# A nanobody against an Aggregatilinea response regulator

The target is a response regulator from Aggregatilinea, possibly a single domain of it: MPKILVVEDDGDLLYLYGTVLTRRGYGIEPVKRSADALLHLTNEPFDLIILDIGMPDISGLRILEFTHGDARLKQIPVIVVSANEQNASSARAWGVQHFFVKPVKMQDLVTLVDRLLQSSGGETGQT

The starting nanobody, numbered sequentially like the target and not by an antibody scheme: DVQLQASGGGSVQAGGSLRLSCVASQNVSRMEFMGWYRQVPGSQRERVALIAEDLTYYAGSVEGRFTISRDNAKNSIYLQMNNLKPEDSAVYYCRAGAKGSYWGQGTQVTVSS

Here is the predicted structure of the unmutated complex.
């Protein structure tokens, strides 16, 4: 069962993400603070990180810096969500390939999560 | 800032219906989510229903009886409450989630047996 770390400081939005993704059959570790996210990343494996932060939020930067600087963790795909579209290039500088501008359509998020986790075996067939 | 104005509360007999409205001062389509909460004196507010873009959530105690909806043209969300029970009596609040938490004033719902 793929396991997803979801970092979001609003408890209601975090609950909504968790509900949607659990219904898709994923394991969810919900966290509100960057310190808790870093602790979980140190102690257990994840297949995907969903990071709901504003850029240049220092807590978001710490998580991205931490994962990018670790050979094991940098292989984990990261989806960043942000209210500010202008942060997309900054997120790409930390190796983030997937960026949503809030408000996020939950079906679009689920579709991307499914694609990333169902194709973790190296889907390369695009022309 | 987002300002929220909730209305539509009142008194009804058990089994009755009410429709709550919440009007926002900004486009509701720009909110990450909106929701309805309720509070009985002496208790914490509880989550009743949430609506995001294409998704809704309901507390188990109201699922099948309550429906949350959004009307972008009127900058409003609604809570249709059917088959009301005395335990649904509370002050109902709407909330908008954005960068920050915005709450409306409460509207009283009273359900008599």
């Amino acid at each position: 069962m793929p396991k997803i770390l979801v970092v979001e400081d609003d408890g209601d939005l975090l609950y909504l993400y968790g509900t949607v993704l659990t219904r898709r059959g994923y394991g969810i570790e919900p966290v509100k603070r960057s310190a808790d996210a870093l602790l979980h990343l140190t102690n257990e494996p994840f297949d995907l990180i969903i990071l709901d932060i504003g850029m240049p939020d220092i807590s978001g930067l710490r998580i991205l810096e931490f994962t990018h600087g670790d050979a094991r963790l940098k292989q984990i795909p990261v989806i960043v969500v942000s209210a500010n579209e202008q942060n997309a290039s900054s997120a790409r500088a930390w190796g983030v390939q997937h960026f949503f501008v809030k408000p996020v359509k939950m079906q679009d998020l689920v579709t991307l999560v499914d694609r990333l986790l169902q194709s973790s075996g190296g889907e390369t067939g695009q022309t | 800032d987002v300002q929220l104005q909730a209305s539509g509360g009142g008194s009804v007999q058990a089994g009755g219906s009410l429709r709550l409205s919440c009007v926002a001062s900004q486009n509701v389509s720009r909110m990450e989510f909106m929701g309805w909460y309720r509070q009985v004196p002496g208790s914490q507010r509880e989550r009743v229903a949430l609506i995001a873009e294409d998704l809704t959530y309901y507390a188990g105690s109201v699922e099948g009886r309550f429906t949350i909806s959004r009307d972008n043209a009127k900058n409003s969300i609604y809570l249709q409450m059917n088959n009301l029970k005395p335990e649904d009596s509370a002050v109902y609040y709407c909330r908008a989630g954005a960068k920050g938490s915005y709450w409306g004033q409460g509207t009283q719902v009273t359900v008599s047996s």

All structures and outcomes here are computed predictions, and none has been checked by experiment.

## CDR1, CDR2 and the surface around target Asp12

The first variant is Phe33Trp, in CDR1, where the binder's phenylalanine rests against target Asp10, Asp12 and Leu13. The change is expected to hurt. The model cannot place this variant with confidence, so its contacts are unknown, but the larger indole may not fit where the phenyl ring does.

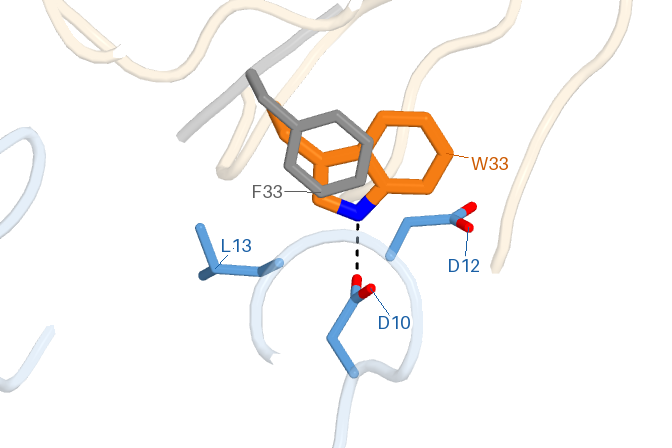
Phe33Trp beside target Asp10, Asp12 and Leu13, with the old side chain gray, the new one orange and target residues blue, as in all the close-ups. Each close-up shows one of several predicted models, with close polar atoms joined by dashes; the text follows the consensus of the predictions, so the two can differ.

Leu55Met alters a CDR2 residue that lies on a hydrophobic patch of the target formed by Leu16, Val20 and Met106. It is expected to make little difference, and the starting design remains the running best. Methionine keeps Val20 and Met106 but loses Leu16, while binder Tyr57 picks up target Thr19. The patch seems to accept either nonpolar side chain.

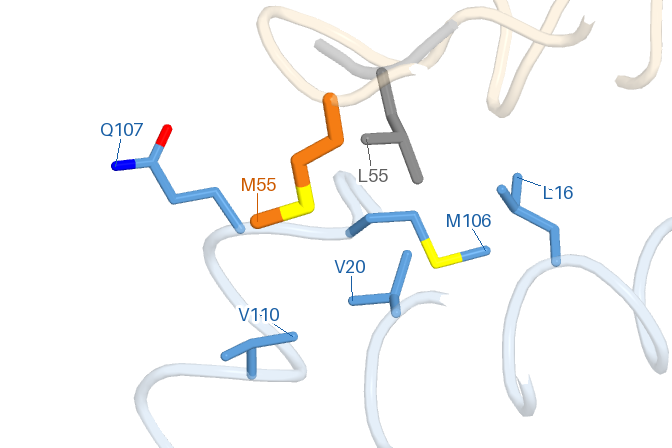
Leu55Met with target Leu16, Val20, Met106, Gln107 and Val110.

Phe33Arg puts a positive charge in place of the ring that touches target Asp10, Asp12 and Leu13. This is expected to hurt, and no reliable binding mode emerges. Arginine could in principle pair with the aspartates, but it probably replaces the ring's packing poorly.

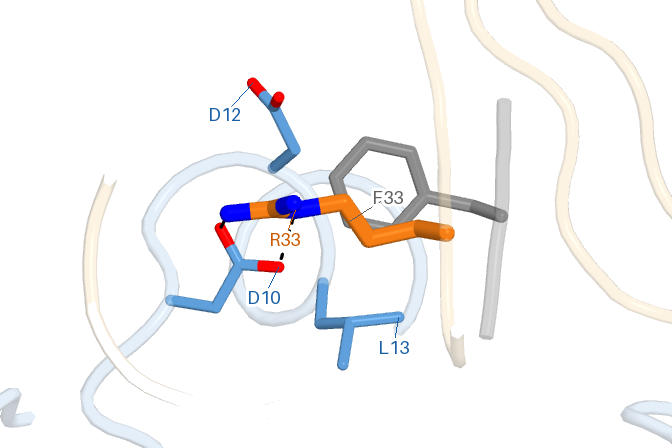
Phe33Arg with target Asp10, Asp12 and Leu13.

In Glu32Val, the CDR1 glutamate being replaced touches target Leu13 and Lys102, forms a salt bridge with that lysine, and lies near the like charges of target Glu8 and Asp52. Valine is expected to hurt. Its placement is uncertain, though the result suggests that a negative charge near Lys102 is worth more than relief from the neighboring acids.

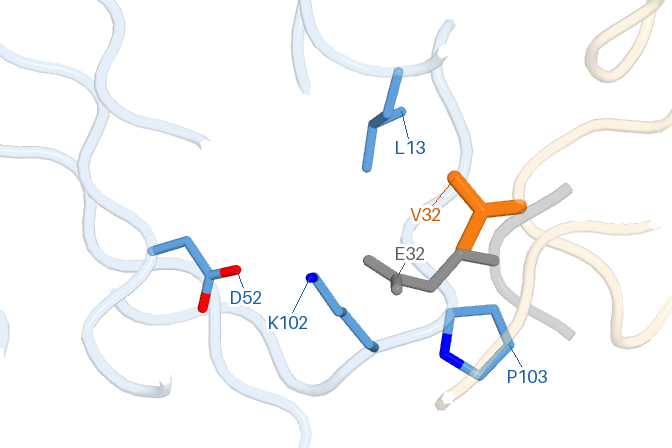
Glu32Val with target Leu13, Asp52, Lys102 and Pro103.

Phe33Leu swaps the ring lying on target Asp10, Asp12 and Leu13 for a smaller aliphatic group. It too is expected to hurt, leaving the complex poorly defined. Hydrophobicity alone is apparently not enough here, and the size and flat shape of phenylalanine probably matter.

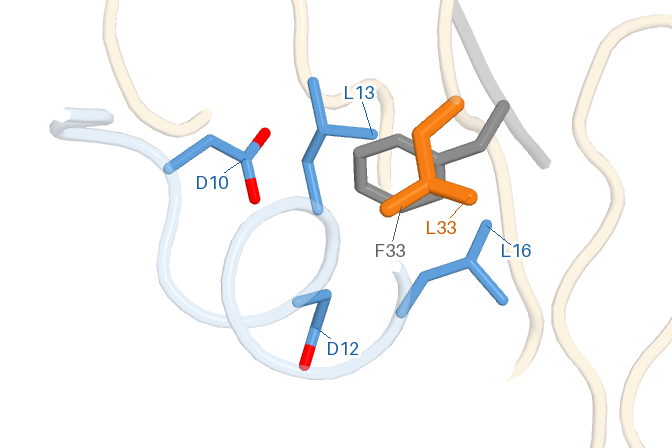
Phe33Leu with target Asp10, Asp12, Leu13 and Leu16.

## The loops near target Asp10 and Pro103

Arg95Gly removes a CDR3 side chain that forms salt bridges with target Asp10 and Asp12. The loss is expected to hurt, and the model finds no convincing arrangement for the pair. The aspartates probably need this positive partner, although glycine may also loosen the base of the loop.

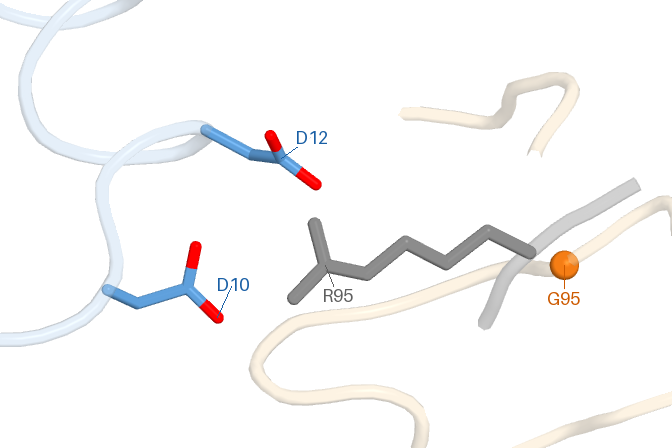
Arg95Gly with target Asp10 and Asp12.

Ser29Ala takes the hydroxyl from a CDR1 residue that only grazes target Pro103. The expected effect is neutral, so the change is not kept. Alanine is just as marginal a contact, and although binder Arg47 now also packs against target Asp12, position 29 seems to contribute little.

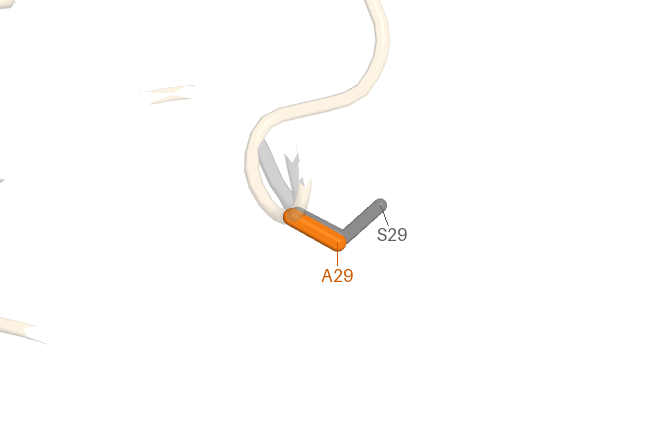
Ser29Ala, with no target residue near enough to be drawn.

Gly97Lys adds a side chain at a CDR3 position that has no consistent contact with the target. It is expected to help, and this variant becomes the running best. The lysine lies against target Asp10, and binder Arg47 adds packing against Asp12. No salt bridge appears for the lysine, so the likely benefit is extra contact and a positive charge near an acidic surface.

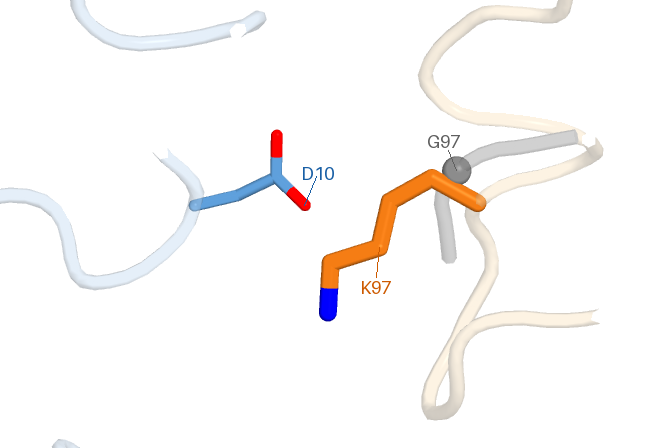
Gly97Lys with target Asp10.

## The target helix from Asp12 to Arg23

With Lys97 in place, Leu50Arg changes a CDR2 leucine that sits against target Asp12 and Leu16. It is expected to hurt badly, and the variant cannot be positioned reliably. A long, charged side chain probably suits Leu16 poorly, and it may crowd binder Arg47 and Arg95, which already pair with Asp12.

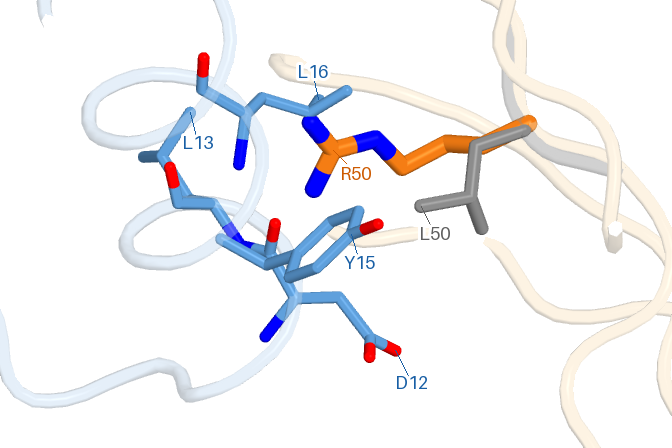
Leu50Arg, with the variant laid onto the earlier design's pose, beside target Asp12, Leu13, Tyr15 and Leu16.

Phe33Trp returns on the Lys97 background, where phenylalanine still touches target Asp10, Asp12 and Leu13. Here it is expected to hurt severely, again without a trustworthy complex. The added lysine evidently does not compensate for what is probably a poor fit.

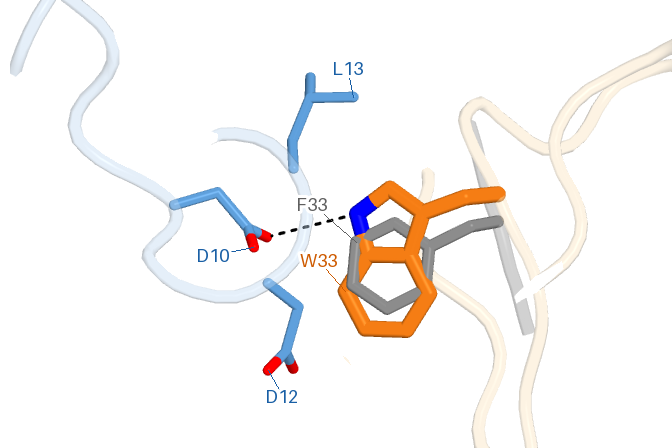
Phe33Trp on the Lys97 background, with target Asp10, Asp12 and Leu13.

Tyr57Val shrinks a CDR2 residue that, in the running best, packs only against target Tyr15. This is expected to help greatly, and it is carried forward with Lys97. Valine touches target Tyr15, Leu16 and Thr19, suggesting that a compact, branched group nestles against the helix better than a long aromatic one. Elsewhere, binder Glu32 now lies near target Asp52 instead of Glu8.

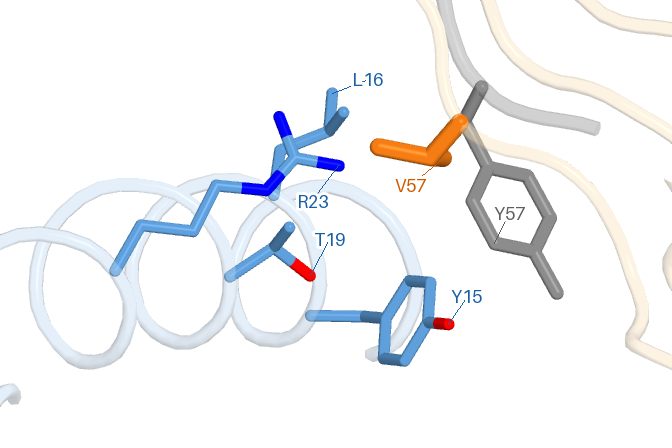
Tyr57Val with target Tyr15, Leu16, Thr19 and Arg23.

## CDR2 and CDR1 along target Lys102 to Gln107

Asp54Glu lengthens a CDR2 aspartate that packs against target Lys105 and Met106 and hydrogen-bonds to the backbone of Met106 and Gln107. The longer acid is expected to hurt. It loses those interactions and merely brushes Gln107. Met106 and Gln107 begin a helix, where backbone NH groups are exposed, and aspartate probably has just the reach to cap them.

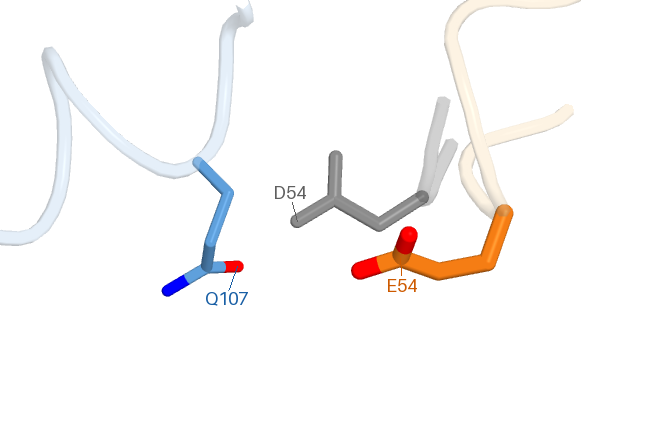
Asp54Glu, with the old binder laid onto the new pose, beside target Gln107.

Thr56Gln changes a CDR2 residue in only glancing contact with target Arg23. It is expected neither to help nor to hurt, and threonine stays. Glutamine hardly reaches Arg23 either, as fits a position at the rim. Binder Glu32 is no longer close to target Asp52 in this variant, with no evident net benefit.

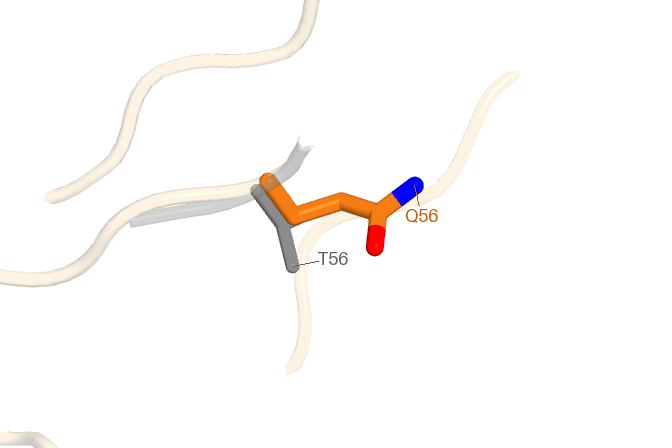
Thr56Gln, with no target residue within drawing range.

Glu32Asp shortens the CDR1 acid, which at this stage packs against target Lys102, forms a salt bridge with it, and sits near target Asp52. The shorter side chain is expected to help and joins the running best. Aspartate still touches Lys102, but both the salt bridge and the close approach to Asp52 are gone. Taken with Glu32Val, this suggests a benefit from keeping the negative charge while drawing it back from the target's own acid. That reading is tentative, since Thr56Gln also removed the close approach without a gain.

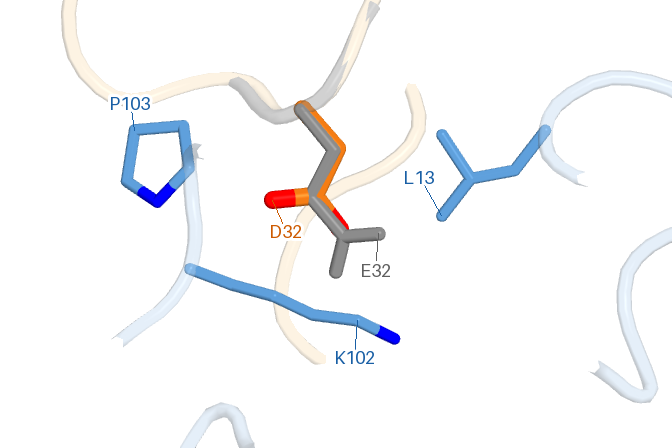
Glu32Asp with target Leu13, Lys102 and Pro103.

Asp54Gln puts a neutral amide in place of the aspartate that rests on target Lys105 and Met106 and bonds to the backbone of Met106 and Gln107. It is expected to hurt. Like glutamate, glutamine retains only a faint contact with Gln107. They share a length but not a charge, which points to reach as the likely problem.

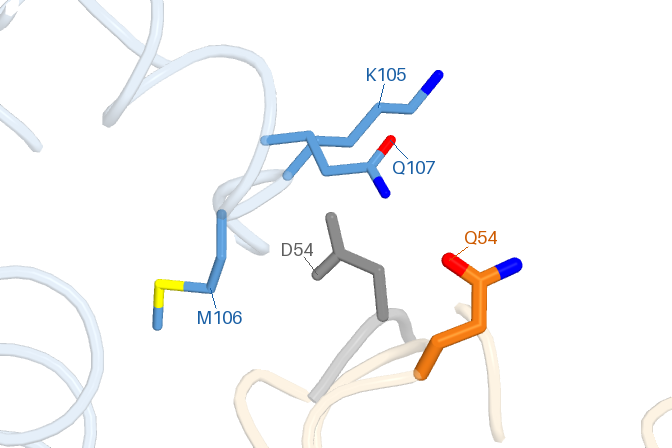
Asp54Gln with target Lys105, Met106 and Gln107.

## CDR2 against target Leu16 and Lys105

Val57Met offers a longer, flexible side chain where the binder's valine meets target Tyr15, Leu16 and Thr19. The change is expected to hurt. Methionine touches the same residues, and binder Leu55 even regains target Val20, so the contacts do not explain the result. A preference for a small, rigid group would fit all three residues seen at this position.

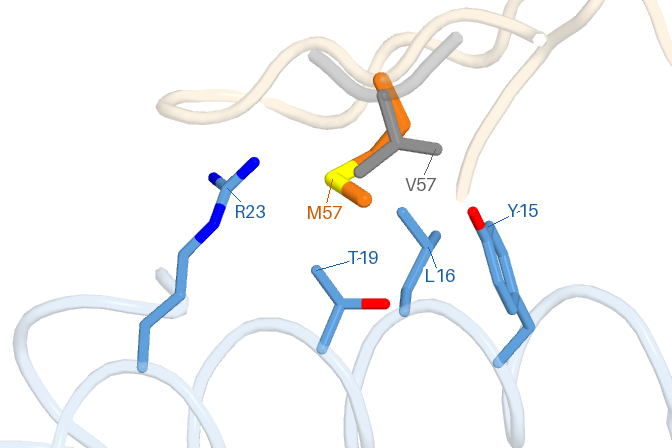
Val57Met with target Tyr15, Leu16, Thr19 and Arg23.

Leu50Asn makes the CDR2 residue lying on target Asp12 and Leu16 polar, at a similar size. This is also expected to hurt. Asparagine keeps Leu16 but loses Asp12. Together with Leu50Arg, it suggests that the site favors a nonpolar side chain despite the nearby acid.

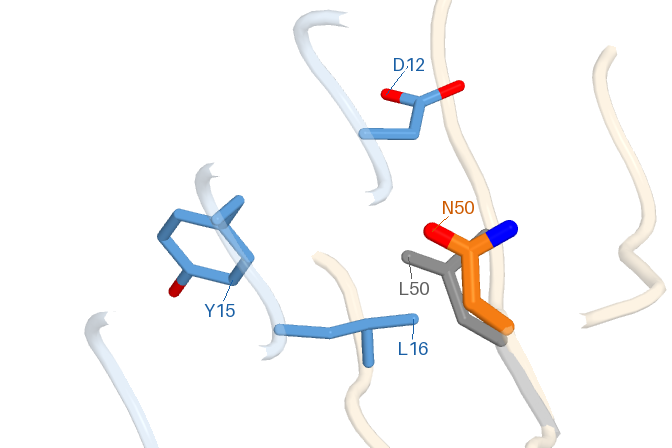
Leu50Asn with target Asp12, Tyr15 and Leu16.

Glu53Asp shortens a CDR2 residue that only skims target Lys105 in the running best. It is expected to hurt. The new aspartate makes slight contact with Lys105 and Met106, while its neighbor, binder Asp54, loses its packing on both and its hydrogen bond to the Met106 backbone. The cost therefore seems indirect, arising from a disturbed helix cap.

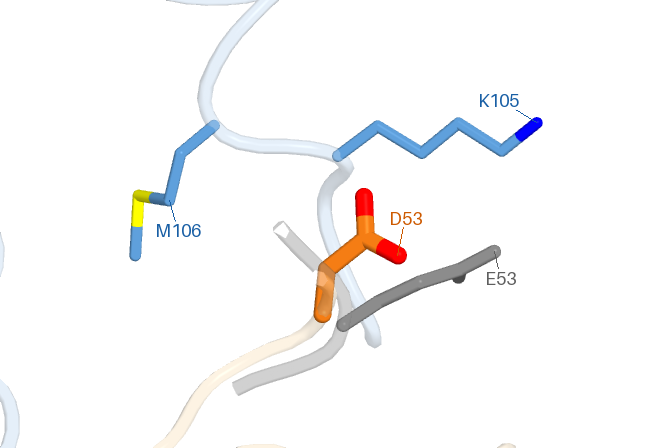
Glu53Asp with target Lys105 and Met106.

Asp54Phe sets an aromatic ring where aspartate packs on target Lys105 and Met106 and accepts backbone hydrogen bonds from Met106 and Gln107. This one is expected to hurt a great deal. Phenylalanine only grazes Lys105 and Gln107. It is bulky and cannot accept those bonds, which probably explains the large penalty.

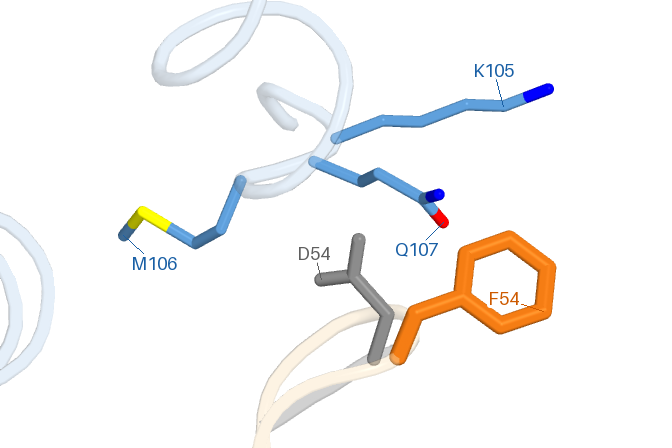
Asp54Phe with target Lys105, Met106 and Gln107.

## What the target wants from a binder

The best design overall carries Glu32Asp+Tyr57Val+Gly97Lys. It is predicted to be far better than the start, and its interface is modelled with confidence.

Its sequence is: DVQLQASGGGSVQAGGSLRLSCVASQNVSRMDFMGWYRQVPGSQRERVALIAEDLTVYAGSVEGRFTISRDNAKNSIYLQMNNLKPEDSAVYYCRAKAKGSYWGQGTQVTVSS

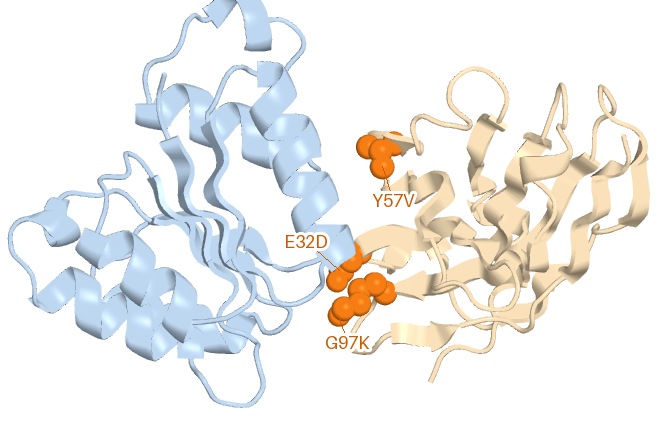
The whole final complex, with the target pale blue, the binder pale orange and the side chains that differ from the start as orange spheres.

The predictions favor positive charge around target Asp10 and Asp12. Binder Arg95 forms salt bridges with both, and Lys97 adds contact with Asp10. In the framework, Arg47 pairs with Asp12 and Tyr37 hydrogen-bonds to it, though neither was varied.

Along the target helix bearing Leu13, Tyr15, Leu16 and Thr19, they favor nonpolar side chains of well-matched size: phenylalanine at binder position 33, leucine at 50 and valine at 57. Position 55, on target Leu16 and Met106, takes leucine or methionine.

On the target's Lys102 to Gln107 stretch, they favor short acids, with binder Asp32 beside Lys102 and Asp54 bonded to the backbone of Met106 and Gln107. Binder positions 29 and 56 lie at the rim and tolerate the changes tried.

The predictions argue against replacing Phe33 or Arg95, putting polar or charged groups at 50, removing the acid at 32, or using longer side chains at 54 or 57. They also argue against shortening Glu53, which makes little contact itself but appears to help keep Asp54 in place.